Designing a nanobody against a putative viral acyltransferase

This site on a putative viral acyltransferase asks a binder to handle grease and charge together. A helical stretch and the neighbouring strands present isoleucines and a tryptophan among acidic, basic and amide side chains. Covering the nonpolar surface should pay, provided the polar groups around it keep their water or find new partners.

The target sequence is: MIIKVPEKDLHIIWNEVEPLIKKALDDCYTSDDILKGLIKNNFQLFISWNNKVESAVVTEVAQYPQKKVCRYFLAGGSNMNNWLEPIQQEIEKFAKLNQCQSIEVAGRKGWARKLKGYEQKIYLFSKEI

The starting nanobody is: QVQLVESGGGLVQAGGSLRLSCAASGLTFSDYLMGWFRQAPGKEREFVAAIFSSGIALYADSVKGRFTISRDNSKNTQYLQMNSLKPEDTAVYYCAAATKLSLSDSEGWDYWGQGTQVTVSS

The predicted pose of the binder on its target:
């Protein structure tokens, strides 16, 4: 079962969600930063439920001047084959309801390669200064 | 002094319906996950349904499509509408409340009612 978690229910579910997304964090975010963003509605939280929380996916709606997109920001979990397709369907439904024209992946390792119909568009390069 | 008080149990024929209620006191109801468990004689207590403060509901596979959980936060009350009842639904039904969703069965739930008997005859 896939659930989009409202901010008012976050305190109930967070102890089950945090370990799943913590492994996907980079040095730009802590789990507390993600929680704060969820409370402020800057992010959305989708979970898969099968007698436990099996996965958590954090999304962000980004408004560019000419395009509105929904992006997969973070994803974590186990048993990906059980939840990947159903959770994509719910995120796509949410994105359509929010007038998003496309869905993009924020460069997450591994699991993003299993998303059908996605094209690689850009590379991100960085240099320490 | 949290209290959870179930009502609405009884005897019903197979294919029939019952509605259980659970009135809560001594807690801030809107902060809690509310739920129902059941225990048949000689069996372990099993999860039936849960409902978040938002109204999002979770169901055990054995009751999905037949049972509907709901809550009224203004009345501090949750409900379990049980339709298309079967003899295997016969059990004591327990109201429960939790501040956190737990992977443990009953161990993760903070408060429990006394239970109400549901008996489904063929």
């Amino acid at each position: 079962m896939i659930i989009k978690v409202p901010e008012k229910d976050l305190h109930i579910i967070w102890n089950e969600v945090e370990p799943l997304i913590k492994k996907a964090l980079d040095d730009c975010y802590t789990s507390d930063d993600i929680l704060k963003g969820l409370i402020k509605n800057n992010f959305q939280l989708f979970i898969s439920w099968n007698n436990k929380v099996e996965s958590a996916v954090v999304t962000e709606v980004a408004q560019y001047p000419q395009k509105k997109v929904c992006r997969y920001f973070l994803a974590g979990g186990s048993n990906m084959n059980n939840w990947l397709e159903p959770i994509q369907q719910e995120i796509e439904k949410f994105a359509k309801l929010n007038q998003c024209q496309s869905i993009e992946v924020a460069g997450r390792k591994g699991w993003a390669r299993k998303l059908k119909g996605y094209e690689q568009k850009i590379y991100l390069f960085s240099k320490e200064i | 002094q949290v209290q959870l008080v179930e009502s609405g149990g009884g005897l019903v024929q197979a294919g029939g319906s019952l509605r259980l209620s659970c009135a809560a006191s001594g807690l801030t109801f809107s902060d809690y996950l509310m739920g129902w468990f059941r225990q048949a004689p000689g069996k372990e207590r099993e999860f039936v349904a849960a409902i978040f403060s938002s109204g999002i509901a979770l169901y055990a596979d054995s009751v999905k499509g037949r049972f509907t959980i709901s809550r009224d936060n203004s009345k501090n009350t949750q409900y379990l509408q049980m339709n298309s009842l079967k003899p295997e639904d016969t059990a004591v039904y327990y109201c429960a409340a939790a501040t956190k969703l737990s992977l443990s069965d009953s161990e993760g739930w903070d408060y429990w009612g006394q239970g109400t008997q549901v008996t489904v005859s063929s």

All structures and binding outcomes here are computed predictions, with nothing measured at the bench. Numbering runs sequentially along each chain, without an antibody scheme.

In the starting model, binder Leu33 and Phe52 rest on target Ile12, while binder Ile56 and Leu58 cover target Ile3. Binder Leu101 hydrogen-bonds backbone to backbone with Ile12 and leans on target Ile13 and Trp49. Each design makes swaps in the current lead, initially this nanobody, and is compared with it.

Phe52Trp + Ser53Thr + Leu101Asp is predicted to be detrimental to binding. No reliable pose emerges, so the new contacts are unknown. Aspartate would put a charge where leucine met target Ile13 and Trp49, a plausible cost, though the other swaps may contribute.

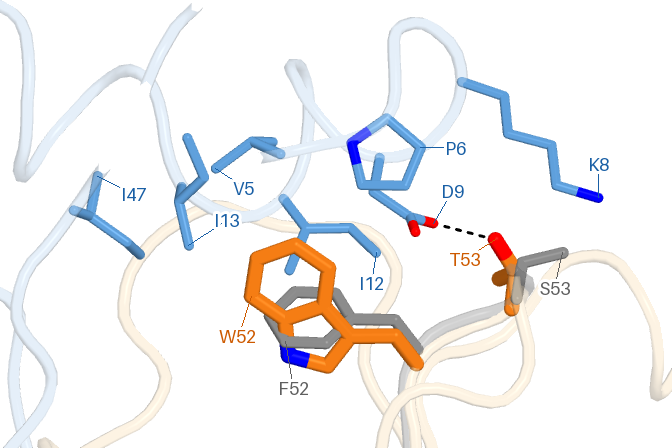
Phe52Trp + Ser53Thr near target Asp9 and Ile12, with old side chains in gray, new ones in orange and target residues in blue. In every panel, a dashed line is a polar contact in that particular model; some don't hold up in repeat predictions, and the text doesn't count them.

After Leu33Gly + Phe52Tyr + Ile56Leu, modelled binding is worse than the current lead's, and the placement is again uncertain. Glycine removes a side chain that covered target Ile12, which may account for part of the loss.

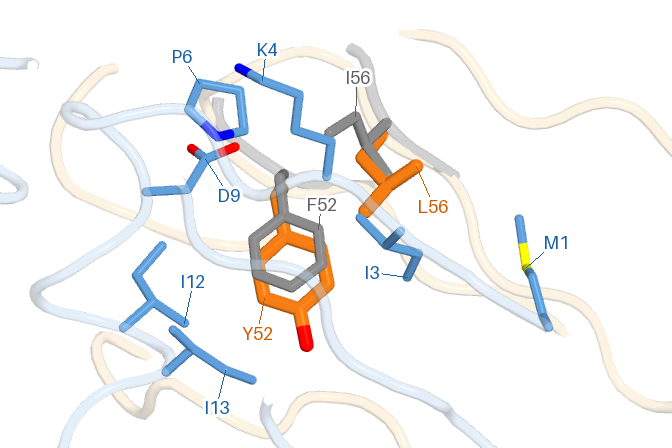
Ile56Leu + Phe52Tyr laid onto the earlier pose, near target Ile3, Pro6 and Ile12.

The design containing Leu101Tyr + Leu103Ala is predicted to bind more tightly and becomes the current lead. Tyrosine keeps leucine's contacts, extends its packing to target Ile12 and Glu16, and hydrogen-bonds to Trp49 and the Asn51 backbone. A ring with a polar tip seems well suited to this mixed surface. Binder residue 103, which only grazed Glu16, now bonds to it through its backbone, so either swap could be helping.

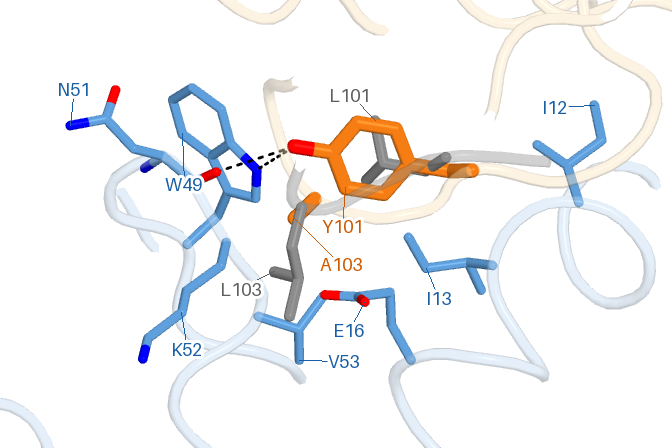
Leu101Tyr + Leu103Ala among target Ile13, Glu16, Trp49 and Asn51.

For Phe52Leu + Ile56Val + Ser104Glu, the computed effect on binding is strongly unfavorable, with no dependable pose. The swaps shrink side chains that lay on target Ile12 and Ile3, and put a carboxylate where serine bonded to the target's Asn51 backbone. Any of these could matter.

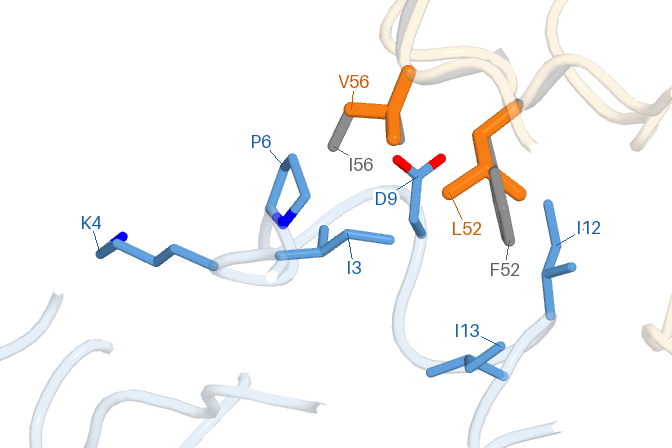
Phe52Leu + Ile56Val beside target Ile3, Pro6 and Ile12.

When Phe52Leu + Ser104Gly is applied, predicted binding stays about the same, and the current lead stands. Leucine keeps target Asp9 but gives up Ile12 and Ile13, and glycine loses the bond to Asn51. A new backbone bond from binder Ser53 to Asp9 may compensate. Leucine is thus tolerable here, which shifts suspicion for the previous loss toward Ile56Val or Ser104Glu.

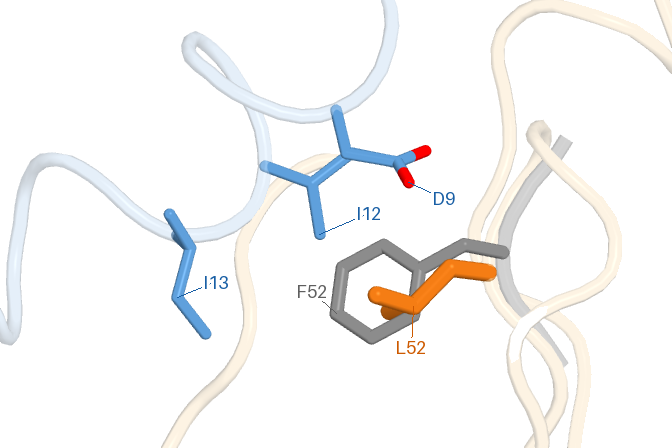
Phe52Leu with target Asp9, Ile12 and Ile13.

Taken together, Ser54Lys + Tyr59Met appears in the model to disfavor binding heavily, leaving no credible pose. Binder Ser54 fitted against target Pro6 and Lys8 and hydrogen-bonded to Asp9, whereas Tyr59 only brushed target Trp49. A long cation crowded beside Lys8 seems the likelier problem.

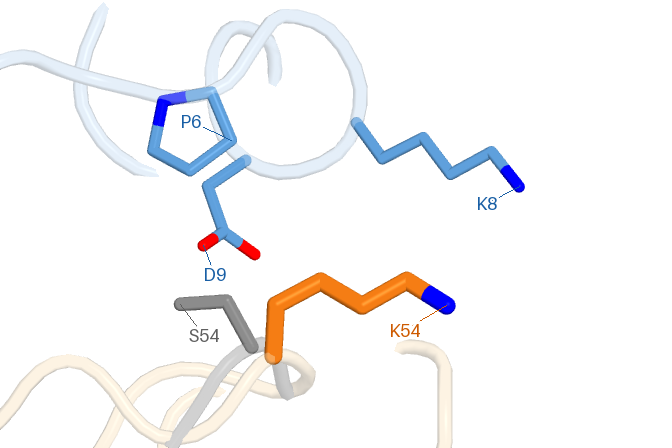
Ser54Lys next to target Pro6, Lys8 and Asp9.

Asp31Thr + Phe52Leu + Tyr59Leu is predicted to benefit binding, and all three swaps pass into the current lead. Binder residue 31 keeps its backbone bond to target His11, and residue 59 remains marginal to Trp49. Leu52 again sheds the isoleucine contacts as binder Ser53 gains its bond to Asp9. These contacts do not explain the improvement.

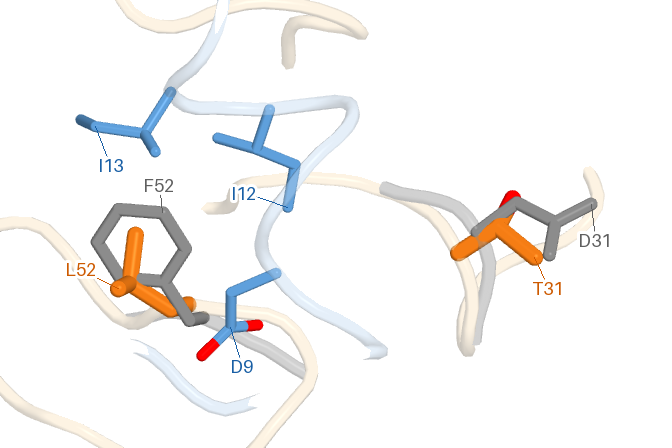
Phe52Leu + Asp31Thr, shown with target Asp9, Ile12 and Ile13.

After Thr99Tyr + Tyr101Arg, computed binding is on par with the current lead's, and neither swap is kept. Arginine retains the backbone bond to target Ile12 and forms a salt bridge with Glu16, but loses Ile13, Asn15, Trp49 and Asn51, while binder Ala103 releases Glu16. Tyr99 engages target His11, which threonine hardly reached, and some packing appears elsewhere. The gains and losses seem to cancel.

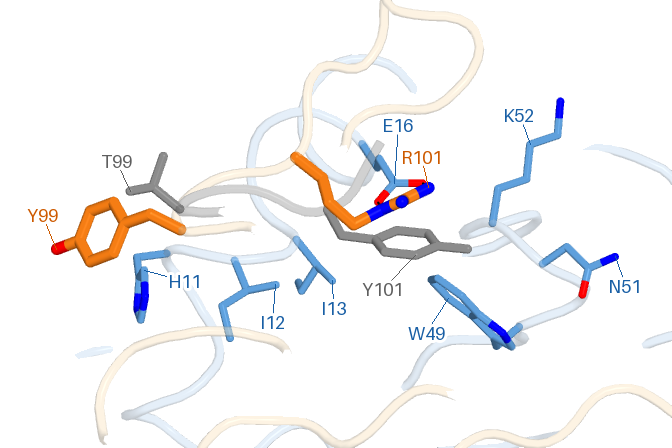
Tyr101Arg + Thr99Tyr around target His11, Glu16 and Trp49.

The design containing Leu52His + Tyr101Asp is expected to bind far more loosely and cannot be placed with confidence. Histidine replaces a leucine lying against target Asp9. Aspartate removes the ring from target Ile13 and Trp49 and would bring negative charge toward Glu16, which may be why it fares differently from arginine.

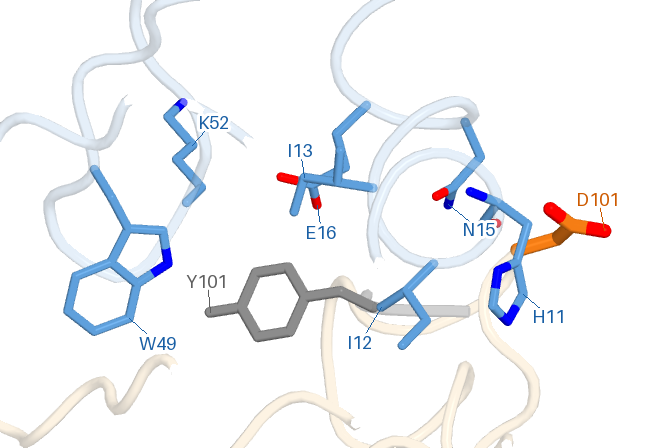
Tyr101Asp superposed on the earlier pose, near target Ile13, Glu16 and Trp49.

For Ser53Lys + Thr99Ser, the predicted effect is strongly unfavorable, and the pose is unresolved. Binder Thr99 had little contact to lose, but the Ser53 backbone bonded to target Asp9. Lysine may be too long to sit so close to the helix, or be repelled by target Lys8.

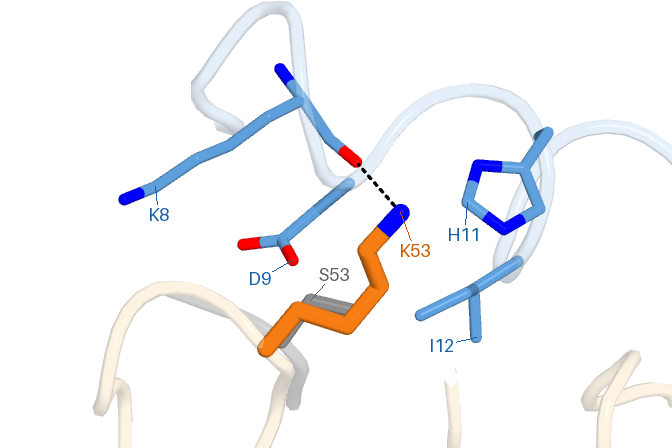
Ser53Lys alongside target Lys8, Asp9 and Ile12.

When Leu52His + Ser104Glu is applied, binding is expected to weaken sharply. The old residues touched target Asp9 and paired with the Asn51 backbone, respectively, and there is no trustworthy pose for the new ones. Both swaps have appeared in other heavy losses, but neither is tested alone.

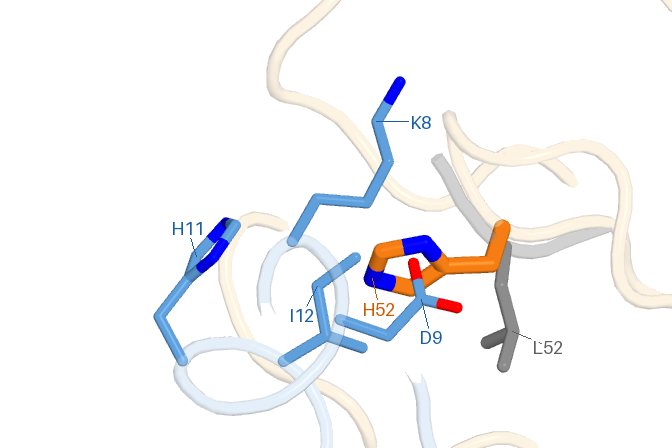
Leu52His laid onto the earlier pose, by target Asp9 and Ile12.

As a pair, Ser53Pro + Ser106Pro appears to favor binding in the model, and both join the current lead. Pro53 trades serine's backbone bond to target Asp9 for packing against Ile12, which binder Leu52 now reaches too. Residue 106 makes no consistent target contact before or after. Proline restricts the backbone, so either swap might also steady its loop.

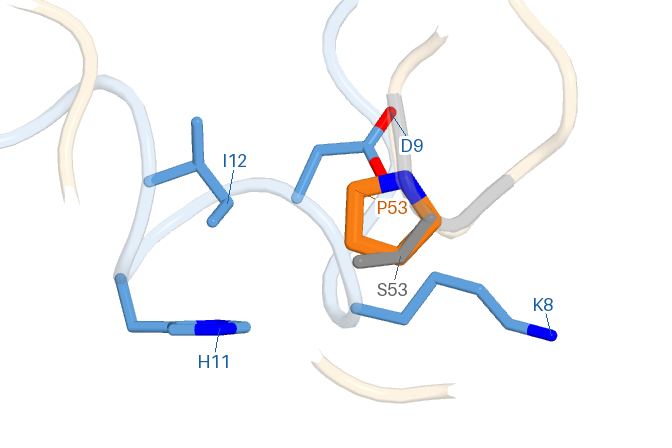
Ser53Pro with target Asp9, His11 and Ile12.

After Thr31Gln + Leu33Trp + Leu58Val, predicted binding is far worse than the current lead's, with no convincing pose. Tryptophan may overfill the space where leucine met target Ile12, and valine may fall short of Trp49. Binder residue 31 held target His11 through its backbone, making that swap a less obvious suspect.

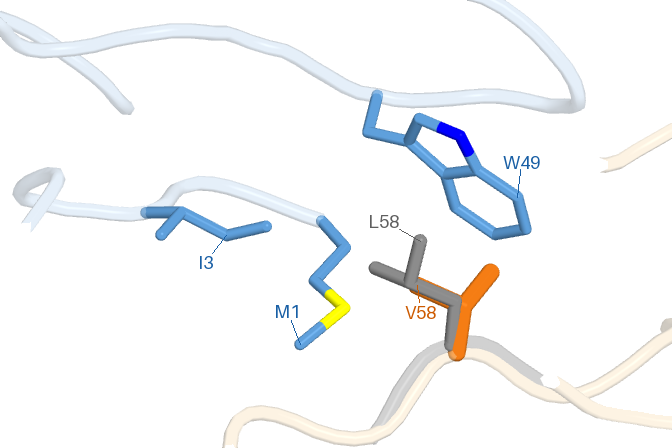
Leu58Val overlaid on the earlier pose, near target Met1, Ile3 and Trp49.

The design containing Ala103Leu + Ser104Val is computed to bind much more loosely. Leucine still touches target Lys52 but loses the backbone bond to Glu16, and valine loses serine's hydrogen bonds to Asn51. Binder Tyr101 gains target Val53, yet binder Leu52 and Lys100 slip off Ile12 and Asn15. The extra bulk probably keeps the loop from seating closely.

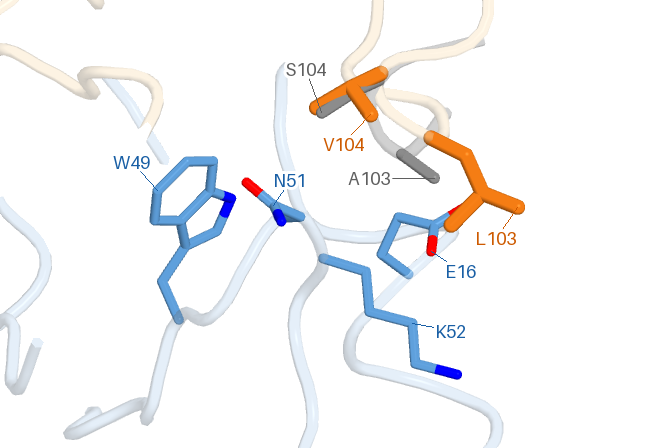
Ala103Leu + Ser104Val beside target Glu16, Asn51 and Lys52.

When Ile56Leu + Leu59Gln + Tyr101Asn is applied, modelled binding weakens greatly, and the nanobody adopts a different pose. Tyrosine's network gives way to a backbone bond with target Asn50. Leu56 keeps target Ile3 and exchanges Pro6 for Val5, Asp9 and Ile13, while Gln59 finds no steady partner. Losing the ring may be what lets the binder move.

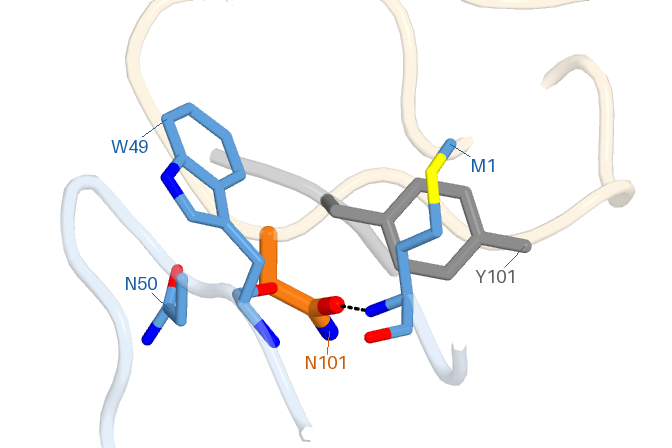
Tyr101Asn, with the old binder laid onto the new pose, near target Met1, Trp49 and Asn50.

The best design carries Asp31Thr + Phe52Leu + Ser53Pro + Tyr59Leu + Leu101Tyr + Leu103Ala + Ser106Pro. It has a confidently modelled interface and is predicted to bind far better than the starting nanobody.

Its sequence is: QVQLVESGGGLVQAGGSLRLSCAASGLTFSTYLMGWFRQAPGKEREFVAAILPSGIALLADSVKGRFTISRDNSKNTQYLQMNSLKPEDTAVYYCAAATKYSASDPEGWDYWGQGTQVTVSS

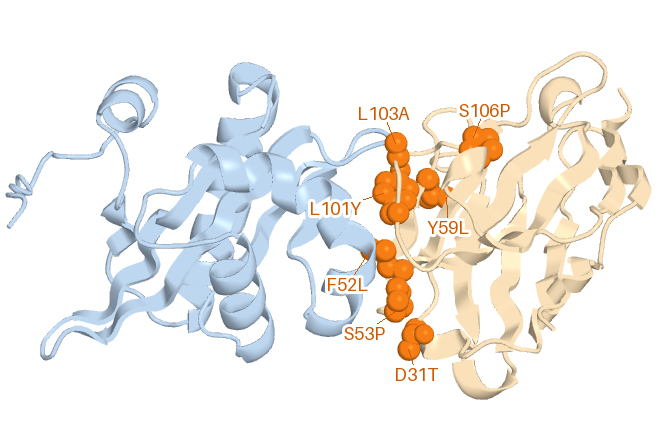
The final complex, with the target in pale blue, the binder in pale orange and side chains that differ from the start as orange spheres.

The predictions favor nonpolar cover for the target's isoleucines and tryptophan, edged with hydrogen bonds. Binder Leu33, Leu52 and Pro53 gather around target Ile12, Ile56 covers Ile3 and Pro6, and binder Phe47 and Leu58 meet Trp49. At binder position 101 they favor tyrosine, which both packs and hydrogen-bonds, although arginine holds level when paired with Tyr99. Small residues suit the close polar approaches: binder Ser54 at target Asp9, Ala103 at Glu16 and Ser104 at Asn51.

They disfavor designs with aspartate or asparagine at binder position 101, lysine at 53 or 54, histidine at 52, glutamate or valine at 104, and glycine or tryptophan at 33. Every one of these swaps comes in company with others, so each individual warning remains an inference.